Engineer: What stands out on this target is its only tryptophan, set in a helix with tyrosines close by. The protein is a mechanosensitive ion channel family protein from Bacteroidota, perhaps just one domain of it. Here are the sequences.

Target: MSIEKARKVAIDTMLTHPLILKTPAPEVNVLKVGDGMVTLAIRPYCAQENYWDVYFQIQEAIKSAFDSNGIAGPVPHRVLISKPA
Starting binder: SIKQLPYDPVLKIPGKDGGGFSEEEIKAEKEAREAAMRAWLKELAEKNGLDPSEVDDMSLDELRAYWQKNKKKLKVDDEPVYINMKVILPLQ

Modelled complex:
């Protein structure tokens, strides 16, 4: 799966989220490539009052969007990483 | 200026080969975000004339409820903030 597809899917997901600002625009940058993995920095912006709502919601939204676009493939239930709502 | 709160969450999406977080990593992340939210709420309570010690013993769920109940009293800056999230993906 290409890094550019992952970037586009993440950006589109953030831009459709009701609490994420369009200005400043969300950012996705590649931090590291190695060991069969890529690390992306993903930086949504929001009003401060919405920080914790975005924090909890955006992880699920990005994971779901990646799954829907075939980026991470089928994933075991423990991909609910640390935070069922 | 745009401000980052004191906690940087790391979102790891495991690969098809089942690379997940350890129980220790899950516990550490839960504790870190709880501490970050508590510190944020203590600062807001202090700035807004509420008792900052009220949140000292709260769980994360209690902290979230406290925020929802007290949003209108706990004035925050109007300036945007960001979440600096890391996503780790397997190359395929």
């Amino acid at each position: 799966m290409s890094i550019e597809k992952a970037r586009k899917v993440a950006i589109d997901t953030m831009l459709t989220h009701p609490l994420i600002l369009k200005t400043p625009a969300p950012e996705v940058n590649v931090l590291k490539v190695g060991d069969g993995m890529v690390t992306l920095a993903i930086r949504p912006y929001c009003a401060q009052e919405n920080y914790w709502d975005v924090y909890f919601q955006i992880q699920e939204a990005i994971k779901s969007a990646f799954d829907s676009n075939g980026i991470a493939g089928p994933v075991p239930h423990r991909v609910l990483i640390s935070k069922p709502a | 200026s745009i401000k980052q709160l004191p906690y940087d969450p790391v979102l790891k999406i495991p690969g098809k080969d089942g690379g997940g977080f350890s129980e220790e990593e899950i516990k550490a992340e839960k504790e870190a975000r709880e501490a970050a939210m508590r510190a944020w709420l203590k600062e807001l309570a202090e700035k807004n004339g509420l008792d900052p010690s009220e949140v000292d013993d709260m769980s994360l769920d209690e902290l979230r409820a406290y925020w929802q109940k007290n949003k209108k009293k706990l004035k925050v800056d109007d300036e945007p903030v960001y979440i600096n999230m890391k996503v780790i993906l397997p190359l395929q």

What holds the two together?

Analyst: Two things, in the model. The binder's last strand pairs backbone to backbone with a target strand, roughly Gly36 to Cys46. Its opening loop and helices cover the target helix carrying Trp52, where binder Met37 and Trp40 pack on that ring. Every structure and every verdict here is computed; no laboratory affinity measurement supports any of them.

Engineer: The first round makes two swaps in the binder's strand, Pro80 to Glu and Val81 to Tyr. What do the old residues do?

Analyst: Pro80 packs on target Leu21. Val81 pairs with the backbone of Cys46 and packs on Cys46, Gln48 and Tyr51. Together, the swaps are expected to enhance affinity by a large margin, so both are carried forward. Glu80 still covers Leu21, while Tyr81 keeps the backbone pairing and adds a hydrogen bond to Gln48. That polar contact probably helps, though the round can't separate the two swaps.

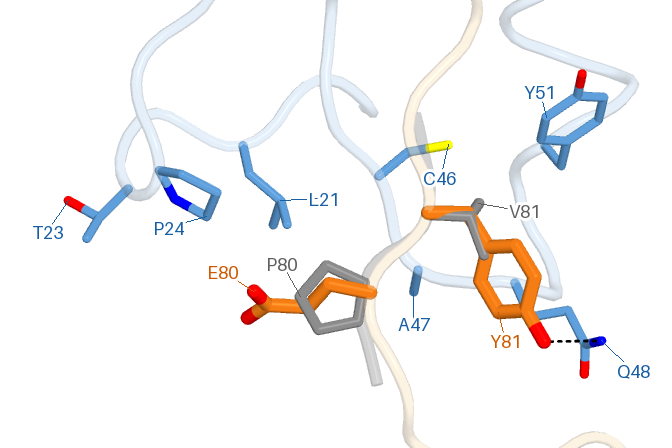
Val81 to Tyr and Pro80 to Glu near target Leu21, Gln48 and Tyr51, with old side chains gray, new ones orange and target residues blue. These views use one predicted model apiece and draw its polar contacts as dashes; the discussion ignores those that don't recur across predictions.

Engineer: Next, Ala36 to Ser on the binder's first helix, with Leu89 to Met on its last strand.

Analyst: Ala36 rests against target Trp52. Leu89 pairs with Val38 and packs on Phe66 and Ile71. Predicted binding is sharply reduced, and the incumbent stays. Ser36 loses steady contact with the target; Met89 keeps its pairing and packs on Val38, Leu40 and Phe66. A polar serine may suit the tryptophan less well, but two swaps are in play.

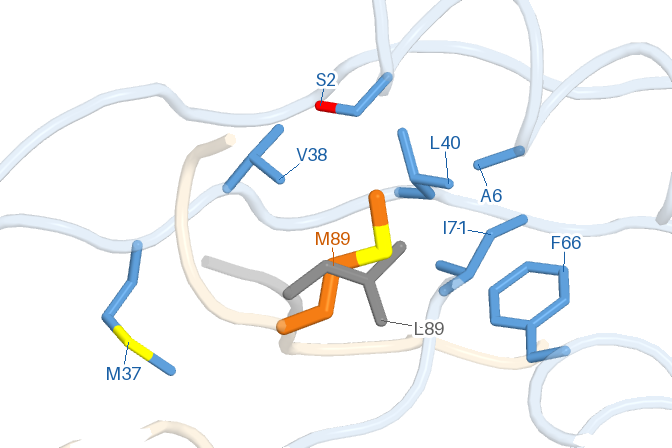
Leu89 to Met beside target Val38, Leu40, Phe66 and Ile71.

Engineer: And Leu91 to Ile alone, near the binder's end?

Analyst: Leu91 pairs with target Gly36 and packs on Gly36, Met37 and Val38. Predicted binding is unchanged, so the swap is not adopted. Ile91 keeps all those contacts, as might be expected from a side chain of equal size and similar greasiness.

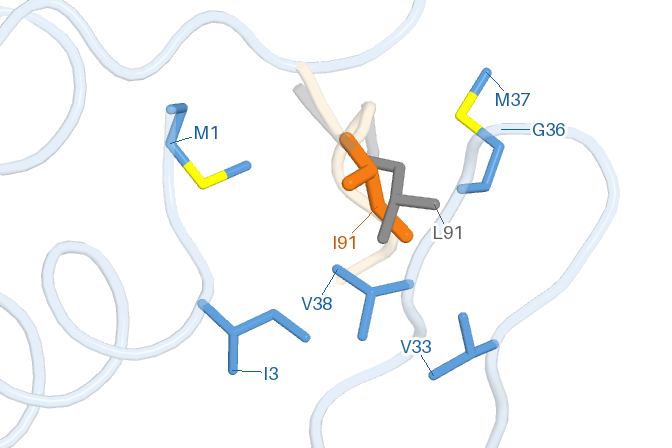
Leu91 to Ile beside target Val33, Gly36, Met37 and Val38.

Engineer: The same Leu91 to Ile returns, now with Val76 to Ala in a binder loop.

Analyst: Val76 packs on target Gln48 and Glu49; Leu91 is as before. The pair is predicted to diminish binding, and neither swap is kept. Ala76 still meets Gln48 and Glu49, and Ile91 holds its place. Since Ile91 alone is neutral, the cost points to Ala76, perhaps because it offers less surface.

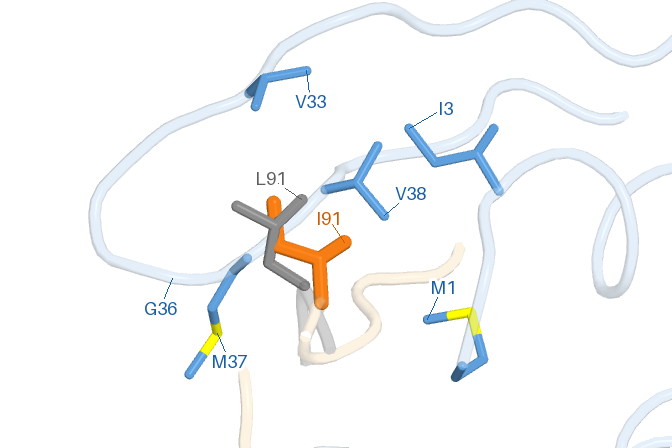
Leu91 to Ile, from the paired round, beside target Val33, Gly36, Met37 and Val38.

Engineer: Leu89 to Met also gets a second hearing, this time with Arg33 to Gln on the first helix.

Analyst: Arg33 packs on target Trp52 and Tyr55, and Leu89 on Phe66 and Ile71. This time predicted binding is improved, and both swaps join the incumbent. Gln33 stays on Tyr55 and gains a hydrogen bond to Gln59; Met89 reaches Val38, Leu40, Phe66 and Ile71. An uncharged amide plausibly suits Gln59. Met89 is evidently tolerable, which shifts suspicion for the earlier loss towards Ser36.

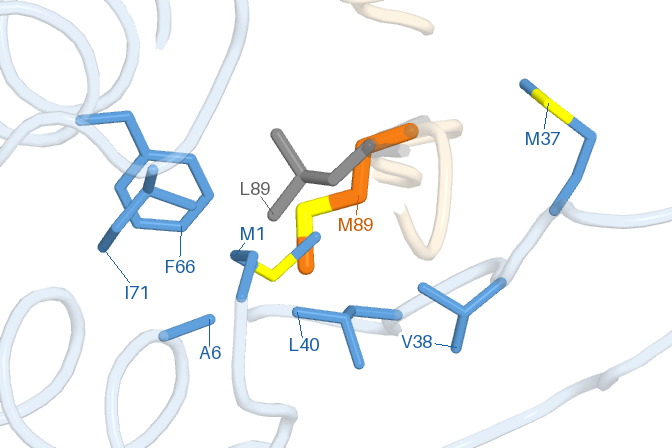
Leu89 to Met, from the round with Arg33 to Gln, beside target Val38, Leu40, Phe66 and Ile71.

Engineer: Now Asp8 to Glu in the opening loop, plus Ile88 to Val in the last strand.

Analyst: Both old residues make only light contact, Asp8 with target Tyr55 and Ile88 with Met37, Val38 and Thr39. Even so, the pair is expected to reduce affinity greatly, and the incumbent stands. Glu8 still grazes Tyr55, and Val88 packs on Thr39. These contacts don't explain so large a drop.

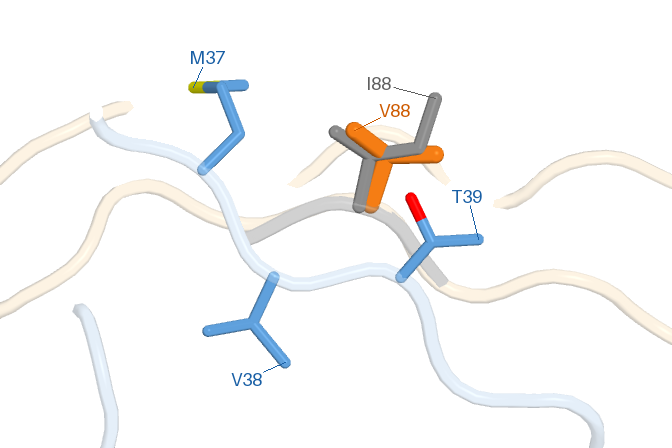
Ile88 to Val beside target Met37, Val38 and Thr39.

Engineer: What about Pro9 to Leu, in the same opening loop?

Analyst: Pro9 packs on target Tyr55 and Gln59. Predicted binding is unchanged, and proline stays. Leu9 covers the same two residues, so one greasy side chain seems able to stand in for the other.

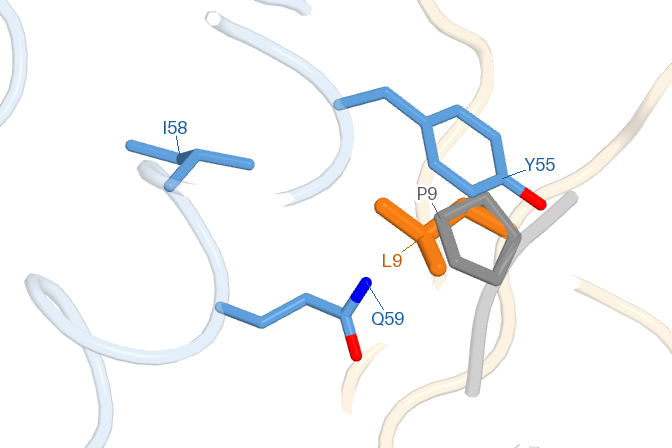
Pro9 to Leu beside target Tyr55, Ile58 and Gln59.

Engineer: Two positions earlier, Tyr7 to Ile.

Analyst: Tyr7 gives a backbone hydrogen bond to target Tyr55. The swap is predicted to diminish binding severely, so it is dropped. Ile7 loses that bond and only brushes Tyr51, Trp52 and Tyr55. Without an aromatic ring, it may be a poorer neighbour for this aromatic patch.

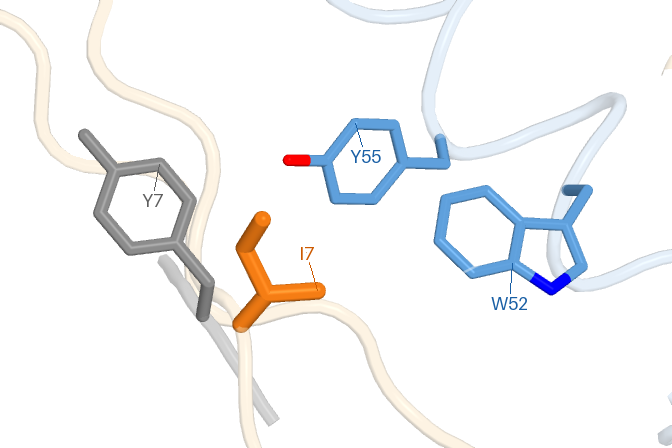
Tyr7 to Ile beside target Trp52 and Tyr55.

Engineer: Then Gln33 to Leu, along with Ile83 to Leu.

Analyst: Gln33 packs on target Tyr55 and hydrogen-bonds to Gln59. Ile83 pairs with Pro44 and packs on Pro44, Tyr51, Val54 and Tyr55. Predicted binding is greatly reduced; neither swap goes forward. Leu33 packs on Trp52, Tyr55 and Phe56 but cannot make the side-chain bond to Gln59, a likely part of the cost. Leu83 keeps its listed contacts, though its share of the loss is unknown.

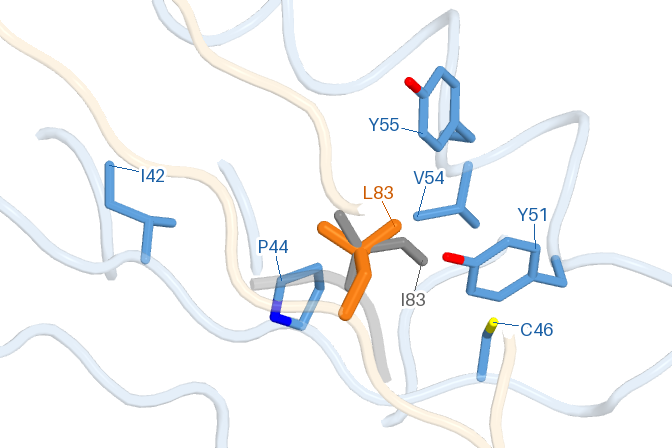
Ile83 to Leu beside target Pro44, Tyr51, Val54 and Tyr55.

Engineer: Ile88 to Val comes back alone. Does that settle its part?

Analyst: Partly. Ile88 lightly touches target Met37, Val38 and Thr39, and the single swap is expected to reduce affinity, though less drastically than the earlier pair. The incumbent keeps Ile88. Val88 has the same light contacts, so they don't account for the loss; its smaller size is one possible reason.

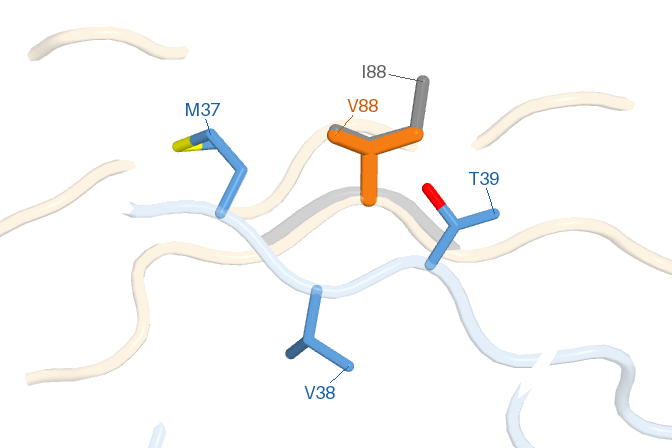
Ile88 to Val, made alone, beside target Met37, Val38 and Thr39.

Engineer: The next round tries Ile88 to Leu together with Tyr7 to Thr.

Analyst: Tyr7 holds its backbone bond to target Tyr55, and Ile88 its light touches. Predicted binding is much reduced, and both swaps are discarded. Thr7 loses the bond and only skims Tyr51 and Tyr55; Leu88 touches what Ile88 did. As with Ile7, the missing aromatic ring is a reasonable suspect, but Leu88 isn't cleared.

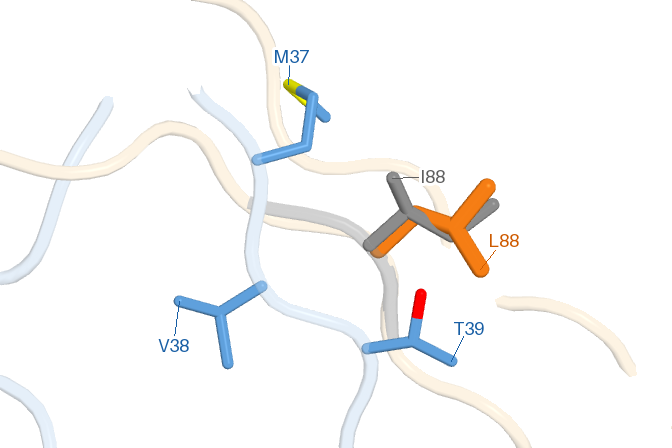
Ile88 to Leu beside target Met37, Val38 and Thr39.

Engineer: Gln33 to Asn, then, with Met85 to Ile in the last strand.

Analyst: Gln33 bonds to target Gln59. Met85 pairs with Ile42 and packs on Ile42, Ile58, Gln59 and Ile62. The pair is predicted to diminish binding by a wide margin, leaving the incumbent in place. Asn33 bonds to Tyr55 instead of Gln59, and Ile85 keeps its pairing but packs only on Pro44 and Ile58. Both new side chains are shorter, which may explain the lost reach; the blame can't be divided.

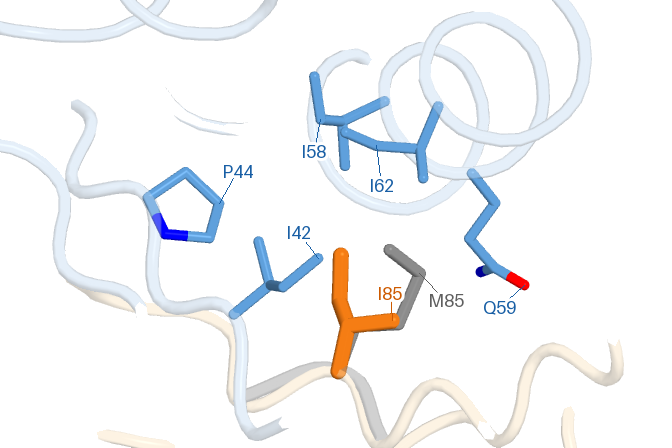
Met85 to Ile beside target Ile42, Pro44, Ile58, Gln59 and Ile62.

Engineer: Pro14 to Thr and Ile83 to Val?

Analyst: Pro14 pairs with the backbone of target Gly73 and packs on Pro74; Ile83 covers Pro44, Tyr51, Val54 and Tyr55. Predicted binding is reduced, and neither swap is adopted. Thr14 merely grazes Ala72, while Val83 keeps its listed contacts. Losing the Gly73 pairing probably matters, but the smaller Val83 may contribute.

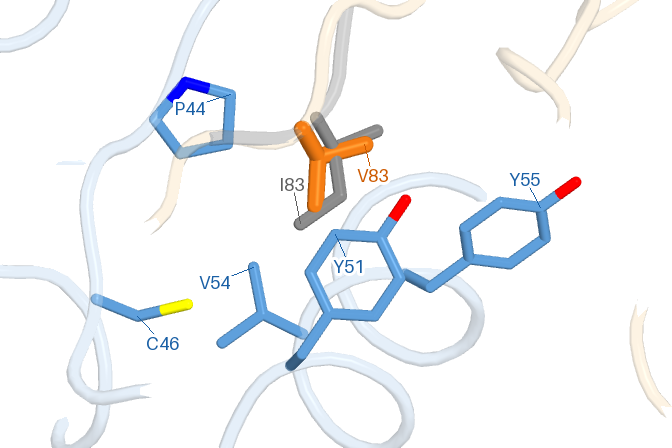
Ile83 to Val beside target Pro44, Tyr51, Val54 and Tyr55.

Engineer: Next come Lys12 to Ile and Asp77 to Glu.

Analyst: Lys12 has no steady target contact; Asp77 gives a backbone hydrogen bond to target Gln48. The pair is expected to reduce affinity heavily, so the incumbent remains. Ile12 still touches nothing steadily, and Glu77 loses the Gln48 bond. That loss may contribute, but the round doesn't isolate it.

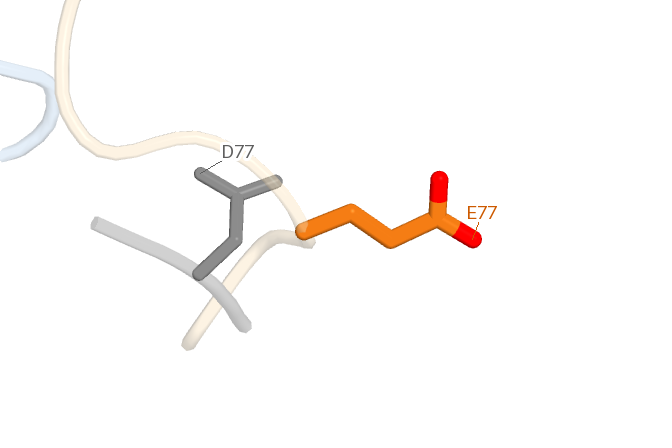
Asp77 to Glu, with the old binder laid onto the new pose and no target residue close enough to be drawn.

Engineer: Back to the tryptophan: Trp40 to His on the binder's first helix.

Analyst: Trp40 packs on target Tyr51 and Trp52. The swap is predicted to boost binding, and His40 enters the incumbent. It gives up Tyr51 but packs on Trp52 and hydrogen-bonds to it. Histidine is both aromatic and polar, which plausibly suits this spot.

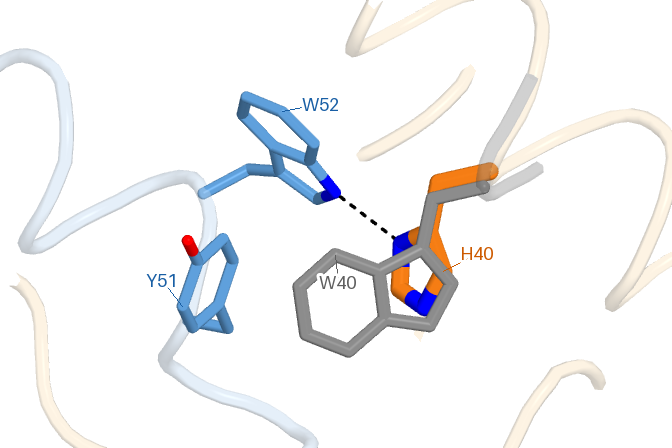
Trp40 to His beside target Tyr51 and Trp52.

Engineer: Lys86 to Ile, on the last strand?

Analyst: Lys86 packs on target Leu31. Predicted binding is unchanged, and lysine stays. Ile86 lightly touches Leu31, Thr39, Leu40 and Ala41. Neither charge nor greasiness seems decisive here.

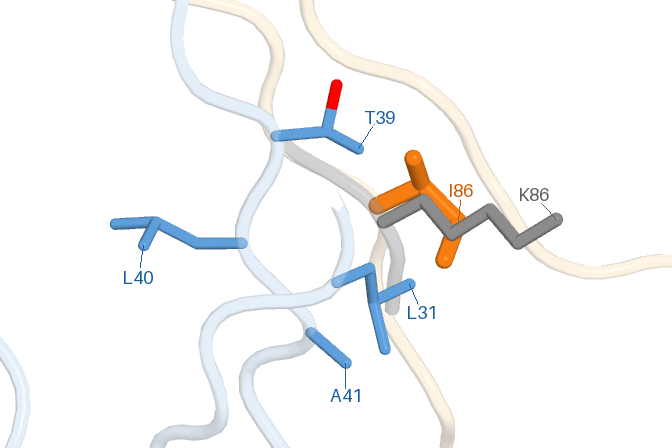
Lys86 to Ile beside target Leu31, Thr39, Leu40 and Ala41.

Engineer: And Gln4 to His, near the binder's start?

Analyst: Gln4 has no steady target contact. Predicted binding is nonetheless improved, and His4 is carried forward. His4 touches nothing steadily either. Elsewhere, binder Tyr7 now packs on Trp52 and Leu11 on Ile62, but nothing shows how the swap would cause that.

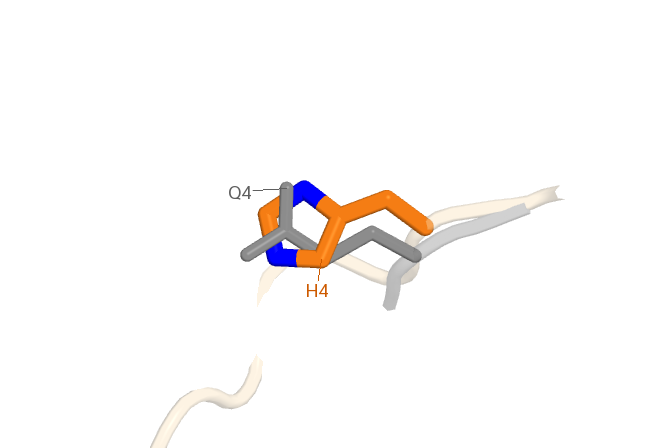
Gln4 to His, with no target residue close enough to be drawn.

Engineer: Which design ends up on top?

Analyst: That last one, predicted to bind far better than the start. It carries His4, Gln33, His40, Glu80, Tyr81 and Met89.

Final binder: SIKHLPYDPVLKIPGKDGGGFSEEEIKAEKEAQEAAMRAHLKELAEKNGLDPSEVDDMSLDELRAYWQKNKKKLKVDDEEYYINMKVIMPLQ

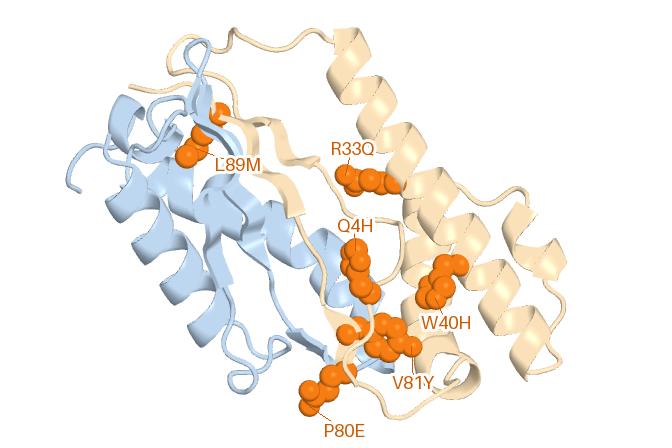
The whole final complex, with the target pale blue, the binder pale orange and side chains that differ from the start shown as orange spheres.

Engineer: So what does this target want from a binder?

Analyst: The predictions favor a strand that pairs with target residues Gly36 to Cys46, with greasy side chains at binder positions 83, 85, 88, 89 and 91. Ile88 is preferred to Val; Ile83 and Met85 look worth keeping, though their replacements were only tried in pairs. Leu or Ile serves at 91, and Met works at 89.

Against the helix with Tyr51, Trp52, Tyr55 and Gln59, they favor Tyr at 7, His at 40 and Gln at 33, where Leu and Asn both appear in losing pairs. Position 9 accepts Pro or Leu, and 86 accepts Lys or Ile. Near Gln48, Tyr81 belongs to a strongly favored pair, and Val76 looks better than Ala.

What to avoid is replacing Tyr7 with a non-aromatic residue or trimming Ile88. More tentatively, leave Ala36, Pro14 and Asp77 alone. And matching contacts don't guarantee matching predictions: Val88 touches what Ile88 does and still fares worse.